Minibinder variants against the NrdR ATP-cone domain

One lysine stands out at this site: it sits in a loop of the target, with four side chains of the starting binder gathered around it. The target is the ATP-cone domain of the transcriptional repressor NrdR from Dechloromonas aromatica, and the binder is a helical minibinder of 94 residues. All structures and binding changes described here are computed predictions, and none was measured in the lab.

Target sequence: PQVVKKNGLRTEFSRAKLRASLELALRKRPVSIESVDAAVADIEERLLSAGEREVTTQQLGELVMRELKKLDKVAYIRFASVYRNFEDVDA

Starting binder: SRRILRRVARLFGLWDRIYDRASAKLARATGRRAARLRAQLARLDRLAVGLFTISWNLAIYGNDSPANKRRARASLRSIRRGLRRTRRAVRRIN

Predicted complex (target, then binder):
């Protein structure tokens, strides 16, 4: 699916980029590679099951927040700050 | 851009090393030394947020605008200075 940014520009969803971002958010946290892989798969599945050809960066951020909260509170706090900056740009 | 994302990765490598050093020292520390090391780890967390923000904007949001690239490069310079400062501070806590 396409990721639609605030300014209307589009980019293709990349599982590899999503995984890399999650790995950065989970740096030095006790979370297994298997758990990260499962979280990426869950996010991808939710995007596909919504049936939309496009997803907003806000929607993608919300899915990431949901998975991070399950995986690790420290990573969740780190990513919540990044997500909040994105919300400010959208405001 | 690939060049900016490579710089992010490089700085995270430095971040990793400082984090490991601070964590190893914290494991052996009590009292004021432990408090100082926890403060440095908190600084590292804020620097990681900066690196995450750059990576997220470029890699996930795909924002390749010249203005965003200029901001990212400036942020990377600031983060590198912060990492160097933190490294020095951790080294001094014996």
């Amino acid at each position: 699916p396409q990721v639609v940014k605030k300014n209307g520009l589009r980019t293709e969803f990349s599982r590899a980029k999503l995984r890399a971002s999650l790995e950065l958010a989970l740096r030095k946290r006790p979370v297994s590679i298997e758990s990260v892989d499962a979280a990426v798969a869950d996010i991808e599945e939710r995007l596909l099951s919504a049936g939309e050809r496009e997803v907003t960066t806000q929607q993608l951020g919300e899915l990431v927040m949901r998975e991070l909260k399950k995986l690790d509170k420290v990573a969740y706090i780190r990513f919540a700050s990044v997500y909040r900056n994105f919300e400010d740009v959208d405001a | 851009s690939r060049r900016i994302l490579r710089r992010v990765a490089r700085l995270f490598g430095l971040w990793d090393r400082i984090y490991d050093r601070a964590s190893a020292k914290l494991a052996r520390a009590t009292g004021r030394r432990a408090a100082r090391l926890r403060a440095q780890l908190a600084r590292l967390d804020r620097l990681a947020v900066g690196l995450f923000t750059i990576s997220w904007n470029l890699a996930i949001y795909g924002n390749d605008s010249p203005a965003n690239k200029r901001r990212a490069r400036a942020s990377l310079r600031s983060i590198r200075r912060g990492l160097r400062r933190t490294r020095r501070a951790v080294r001094r806590i014996n």

That lysine is target K28. Binder helix 1 lies against it and against target L24 and R27. Binder helix 2 runs from target R78 across a largely nonpolar surface that includes target A25, V64, F79 and V82, and ends near target K5, K17 and F86. Target residues are marked as such throughout, and all others are the binder's. Each mutant is made from, and compared with, the parent, meaning the best design up to that point.

1. D45→T + A59→K ranks worse than the parent. In helix 2, D45 forms a salt bridge with target R78, while A59 only grazes target K17. The mutant has no reliable bound position, so its contacts are unknown. Threonine gives up the charge that pairs with the arginine, and lysine brings a positive charge near another one. Either swap could account for the drop, and neither is kept.

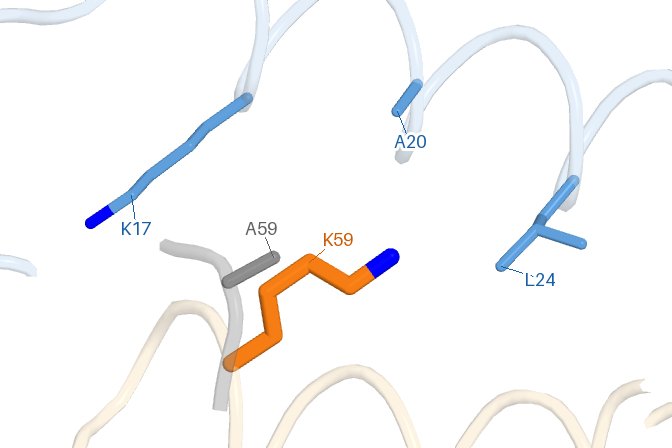
A59→K near target K17, A20 and L24, with the old side chain in gray, the new one in orange and target residues in blue. Each close-up shows one of several predicted models, with close polar atoms joined by dashes; the text goes by what most predictions agree on, which may be fewer bonds.

2. F12→L leaves predicted affinity about where it was. Leucine at this helix 1 position rests against target L24 and R27, just as phenylalanine does, although I60 loses its contact with target S21 elsewhere. A smaller aliphatic side chain seems to cover this patch about as well as a ring. The parent stays.

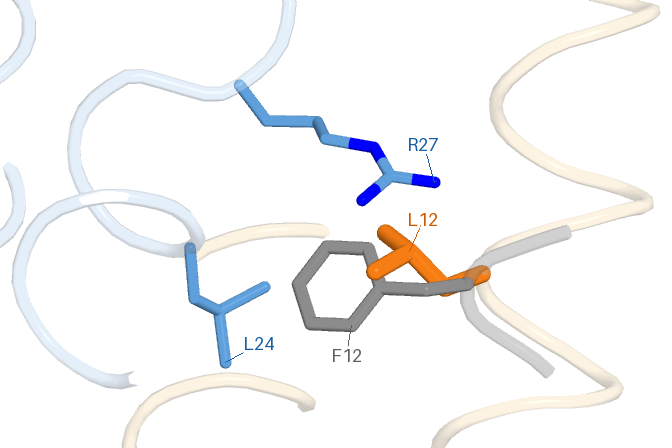
F12→L beside target L24 and R27.

3. V49→L gives a poorer predicted binder. V49 lies against target R78, one turn along helix 2 from the aspartate that pairs with the same arginine. The leucine mutant cannot be placed on the target with confidence. Leucine is also nonpolar but reaches farther from the backbone, so it may crowd a spot that fits the shorter valine. V49 is retained.

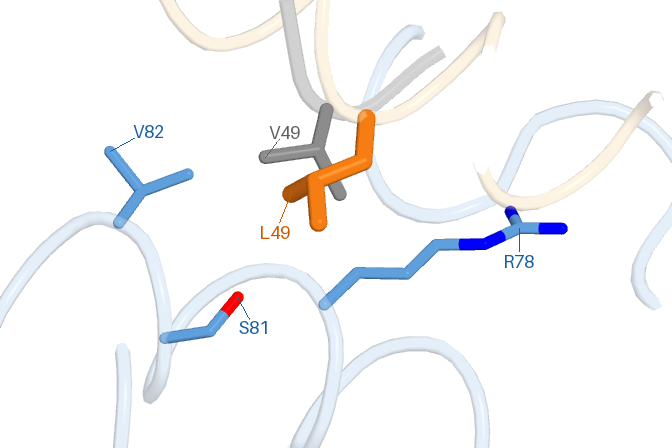
V49→L with target R78, S81 and V82.

4. W15→Y has a neutral predicted effect. The tryptophan in helix 1 leans on target K28, and tyrosine touches both target R27 and K28, while I60 slips away from target S21. Either ring can offer a flat face to the long side chains of arginine and lysine, which may be why the two are interchangeable here. The swap is not carried forward.

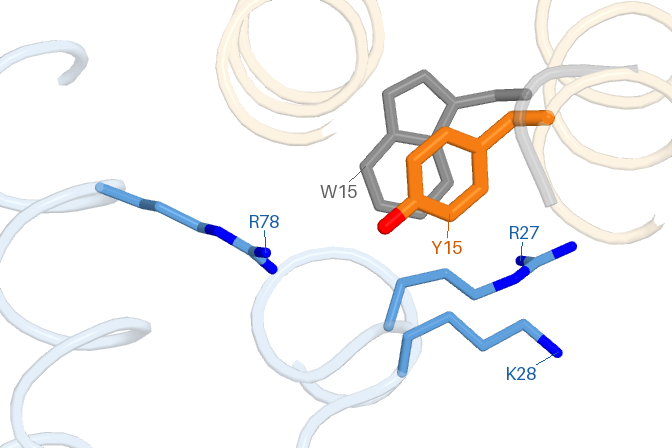
W15→Y with target R27, K28 and R78.

5. With D16→F, predicted affinity falls sharply. D16 in helix 1 makes a salt bridge with target R27 and also lies against target K28. No dependable complex is predicted for the mutant. Phenylalanine removes a negative charge beside two basic residues and adds a bulky ring, so lost attraction, crowding or both are likely causes. The parent keeps D16.

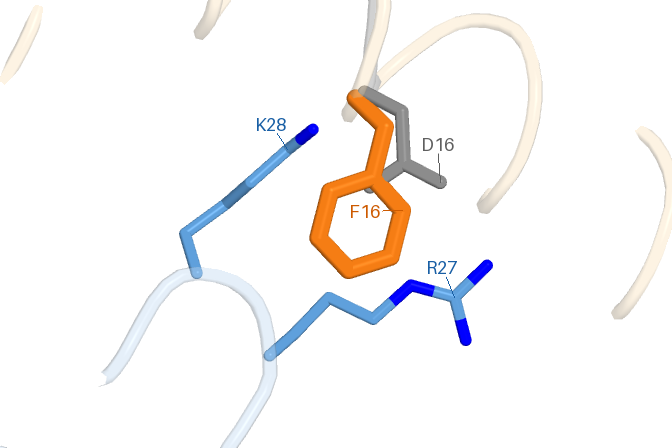
D16→F, laid onto the parent's pose, beside target R27 and K28.

6. W56→V + N63→M ranks far worse. W56 reaches from helix 2 to target S21, V64, F79 and V82, whereas N63, in the following loop, only brushes target K5. How the mutant would sit on the target is unresolved. Valine is much too small to span the surface under the tryptophan, which makes it the likelier cause, but this pair alone cannot separate the swaps. Both are dropped.

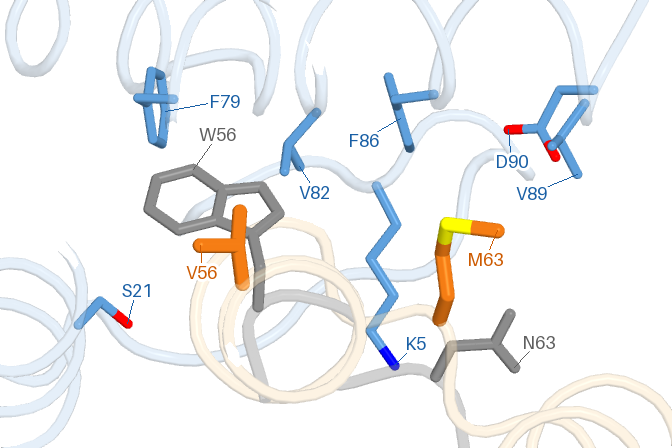
W56→V + N63→M among target K5, S21, F79, V82 and F86.

7. The predicted effect of D20→K is strongly negative. In the parent, D20 of helix 1 forms a salt bridge with target K28. The mutant yields no trustworthy arrangement to inspect, but the chemistry suggests an explanation: reversing the charge replaces an attractive pair with two lysines that repel each other. D20 stays.

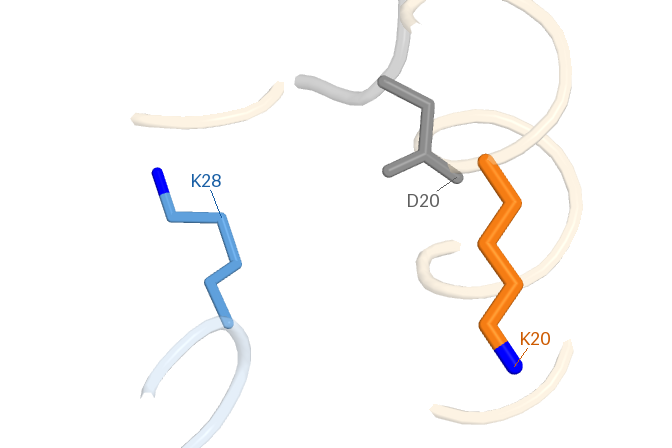
D20→K next to target K28.

8. D16→E + Y61→F is a poorer predicted binder than the parent. D16 pairs with target R27, and Y61, at the end of helix 2, contacts target K5, T57 and F86, with a backbone hydrogen bond to that lysine. The mutant's placement is uncertain. Both swaps are conservative, since glutamate keeps the charge on a longer arm and phenylalanine keeps the ring without its hydroxyl. The loss cannot be assigned to either one, and the parent is unchanged.

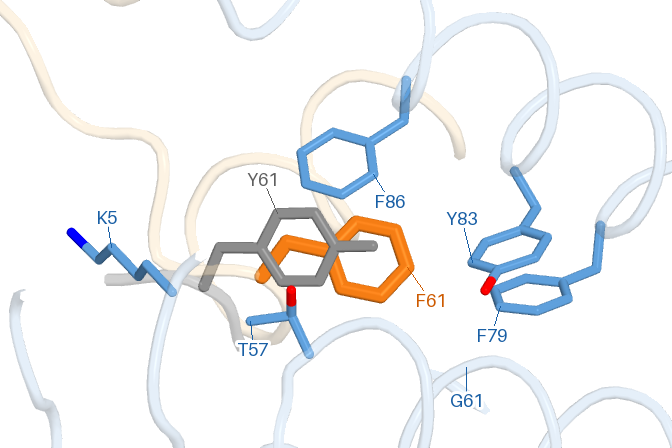
Y61→F with target K5, T57, F79 and F86.

9. Predicted affinity falls with Y19→V + I60→V. Y19 in helix 1 flanks target K28, and I60 in helix 2 sits against target K17 and S21. The prediction does not settle on a bound position for the mutant. Both swaps shorten a contacting side chain, and valine is a weak helix former, so reduced coverage or a less stable helix could contribute. Neither swap is adopted.

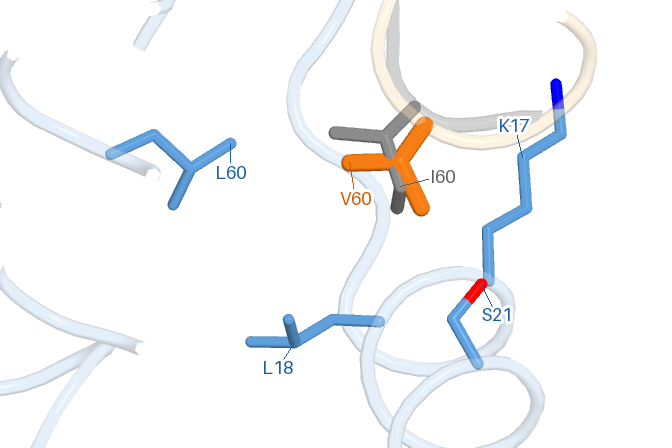
I60→V near target K17, L18, S21 and L60.

10. Y61→V ranks better. Valine keeps the contact with target F86 but gives up the tyrosine's contacts with target K5 and T57, including the backbone hydrogen bond. Meanwhile W56 gains a contact with target G61. A compact residue at the end of helix 2 may let the tryptophan settle closer to the target, so a position can lose contacts of its own while the design improves. This mutant becomes the parent.

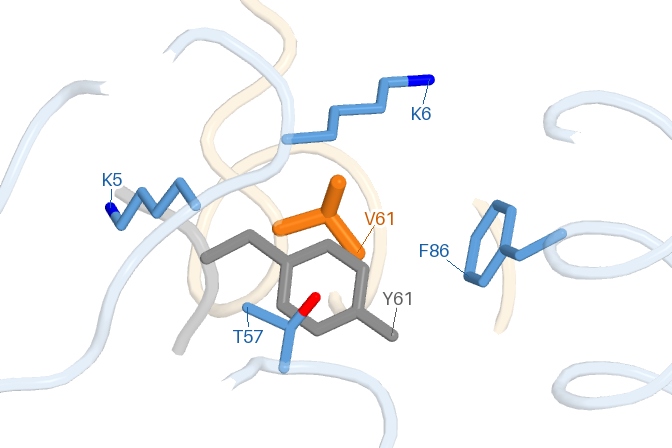
Y61→V with target K5, K6, T57 and F86.

11. F52→R + I60→H has a negative predicted effect. In the current parent, F52 of helix 2 covers target S21, L24, A25, F79 and V82. Arginine still touches target A25 and V82 and hydrogen bonds to the backbone of target L24, but its charge ends up close to target R78. Where I60 rests on target K17 and S21, histidine meets target K17 and L18 and hydrogen bonds to the serine. Elsewhere D16 gains a salt bridge with target K28 and W56 reaches target L60, while V49 loses target R78. Charge repulsion and polar groups on a mostly nonpolar surface may outweigh the new bonds, though neither swap is tested alone. The pair is discarded.

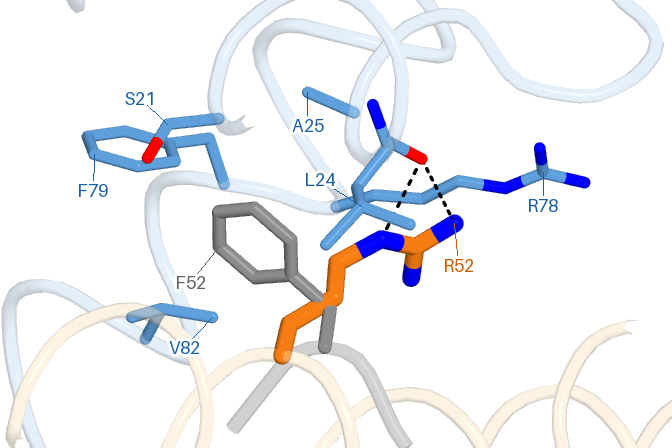
F52→R among target S21, L24, A25, R78, F79 and V82.

12. W56→V on its own makes a far poorer predicted binder. The parent's tryptophan touches target S21, G61, V64, F79 and F86, and with valine there is no longer a credible bound arrangement. The large ring probably anchors helix 2 in this nonpolar patch. This swap could therefore explain mutant 6 without any contribution from N63→M. W56 remains.

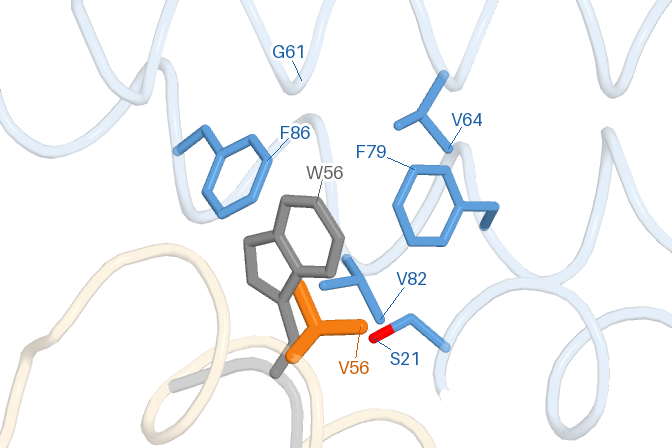
W56→V facing target S21, G61, V64, F79, V82 and F86.

13. With A59→E + A72→Y, predicted affinity rises. Glutamate, like the alanine it replaces in helix 2, makes only glancing contact with target K17. Position 72 in helix 3 has no consistent contact with the target before or after. The contacts thus do not explain the gain. Attraction between the glutamate and the lysine is plausible and agrees with mutant 1, which carries the opposite charge here, but both mutants include a second swap. E59 and Y72 join V61 in the new parent.

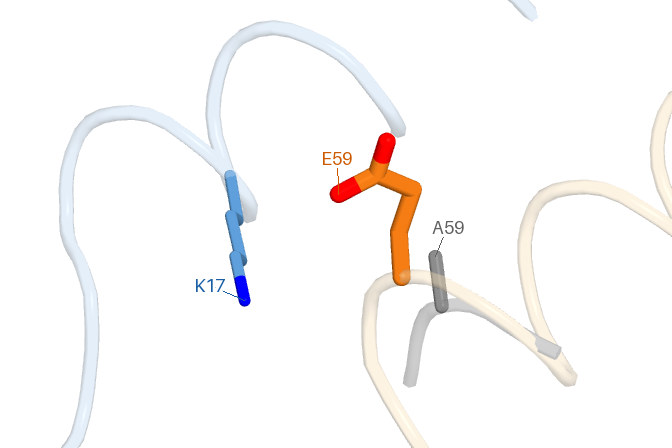
A59→E beside target K17.

14. N63→Q ranks about level with the parent. The loop asparagine skims target F86, and the longer glutamine skims target K6, F86 and V89. Neither amide is firmly engaged in this comparison, which may be why the extra reach makes little difference. N63 is kept.

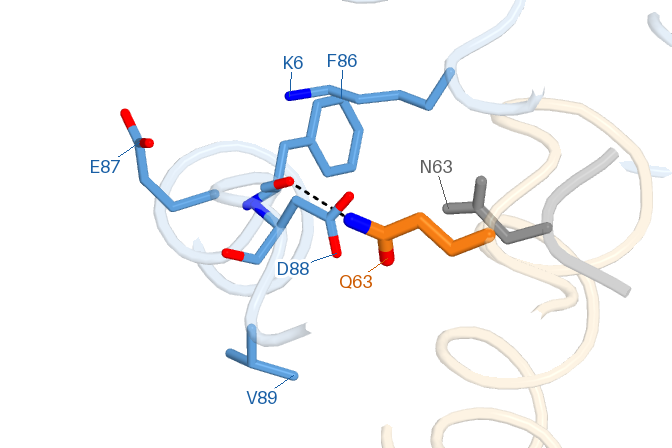
N63→Q near target K6, F86, E87, D88 and V89.

15. F52→I is a better predicted binder. Phenylalanine spreads over target S21, L24, A25, F79 and V82, whereas isoleucine touches only target L24 and V82. One turn along helix 2, W56 adds a contact with target L60. That contact also appears in mutant 11, so it is no guarantee of a better rank. Isoleucine may ease the fit beside the tryptophan while keeping the patch nonpolar, as arginine does not. The swap is carried into the parent.

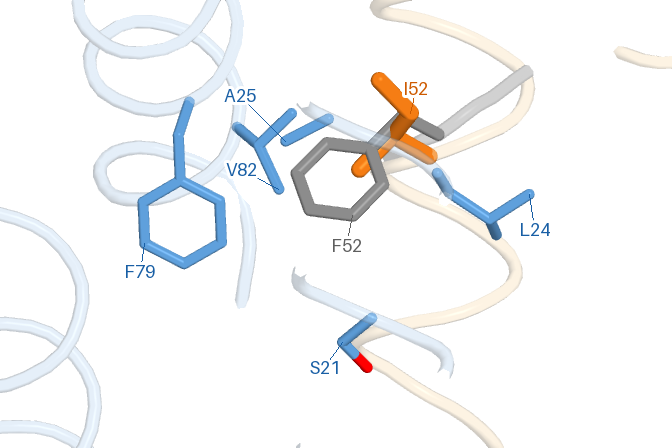
F52→I among target S21, L24, A25, F79 and V82.

16. W15→Q + T53→Y ranks far worse. In this parent W15 lies along target R27 and K28, and glutamine retains only a faint contact with the arginine. T53 in helix 2 touches target V82, and tyrosine extends that to target N85 and F86. Two other contacts of the current parent disappear: a salt bridge from E59 to target K17, and R71 against target V89. Losing the ring on helix 1 may loosen the interface, or the added bulk on helix 2 may shift it. The effects cannot be separated, and both swaps are dropped.

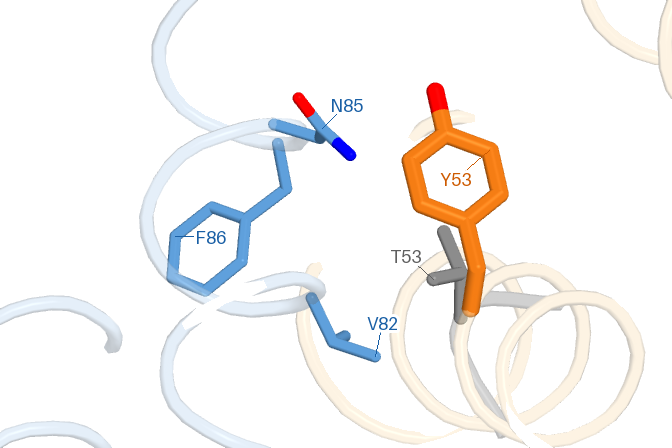
T53→Y with target V82, N85 and F86.

17. For Y19→W, predicted affinity is essentially unchanged. Tryptophan lies against target K28 as tyrosine does, so either ring seems to suit this helix 1 position. W15 picks up a contact with target R78, while the E59 salt bridge to target K17 and the R71 contact with target V89 are lost. The same two losses occur in mutant 16, so they are unlikely to explain its large drop by themselves. The parent keeps Y19.

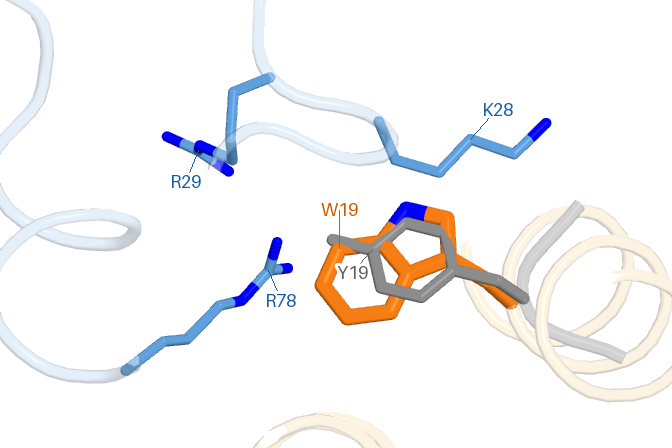
Y19→W near target K28, R29 and R78.

The best design overall is mutant 15, which carries F52→I + A59→E + Y61→V + A72→Y. It ranks far better than the starting binder, and its interface is predicted with confidence.

Final binder: SRRILRRVARLFGLWDRIYDRASAKLARATGRRAARLRAQLARLDRLAVGLITISWNLEIVGNDSPANKRRYRASLRSIRRGLRRTRRAVRRIN

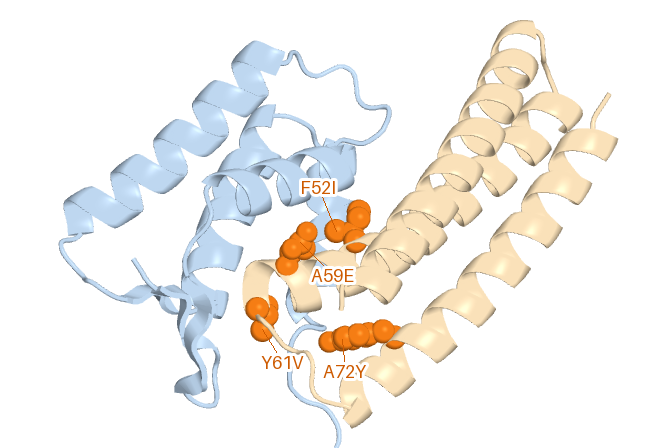
The whole final complex, with the target in pale blue, the binder in pale orange and the side chains that differ from the start as orange spheres.

For this target, the predictions favor a large aromatic anchor with moderately sized nonpolar neighbors on helix 2. In the final design W56 contacts target S21, L60, G61, V64, F79, V82 and F86. Around it, isoleucine is preferred to phenylalanine at 52, valine to tyrosine at 61, and valine to leucine at 49. I60 rests on target K17, and N63 hydrogen bonds to target K5 and D88, though the importance of these contacts is not established.

The predictions also favor acidic side chains opposite the target's basic ones. The evidence is clearest for D16 with target R27 and D20 with target K28. Support for D45 with target R78 and E59 with target K17 comes only from paired swaps, as does that for Y72. On helix 1, tryptophan or tyrosine serves at 15 and 19, and phenylalanine or leucine at 12.

The changes most clearly disfavored are shrinking W56 to valine, putting a ring in place of D16 and reversing the charge of D20. With less certainty, the predictions also argue against positive charge at 52 or 59, and against combining a small polar residue at 15 with a bulky one at 53.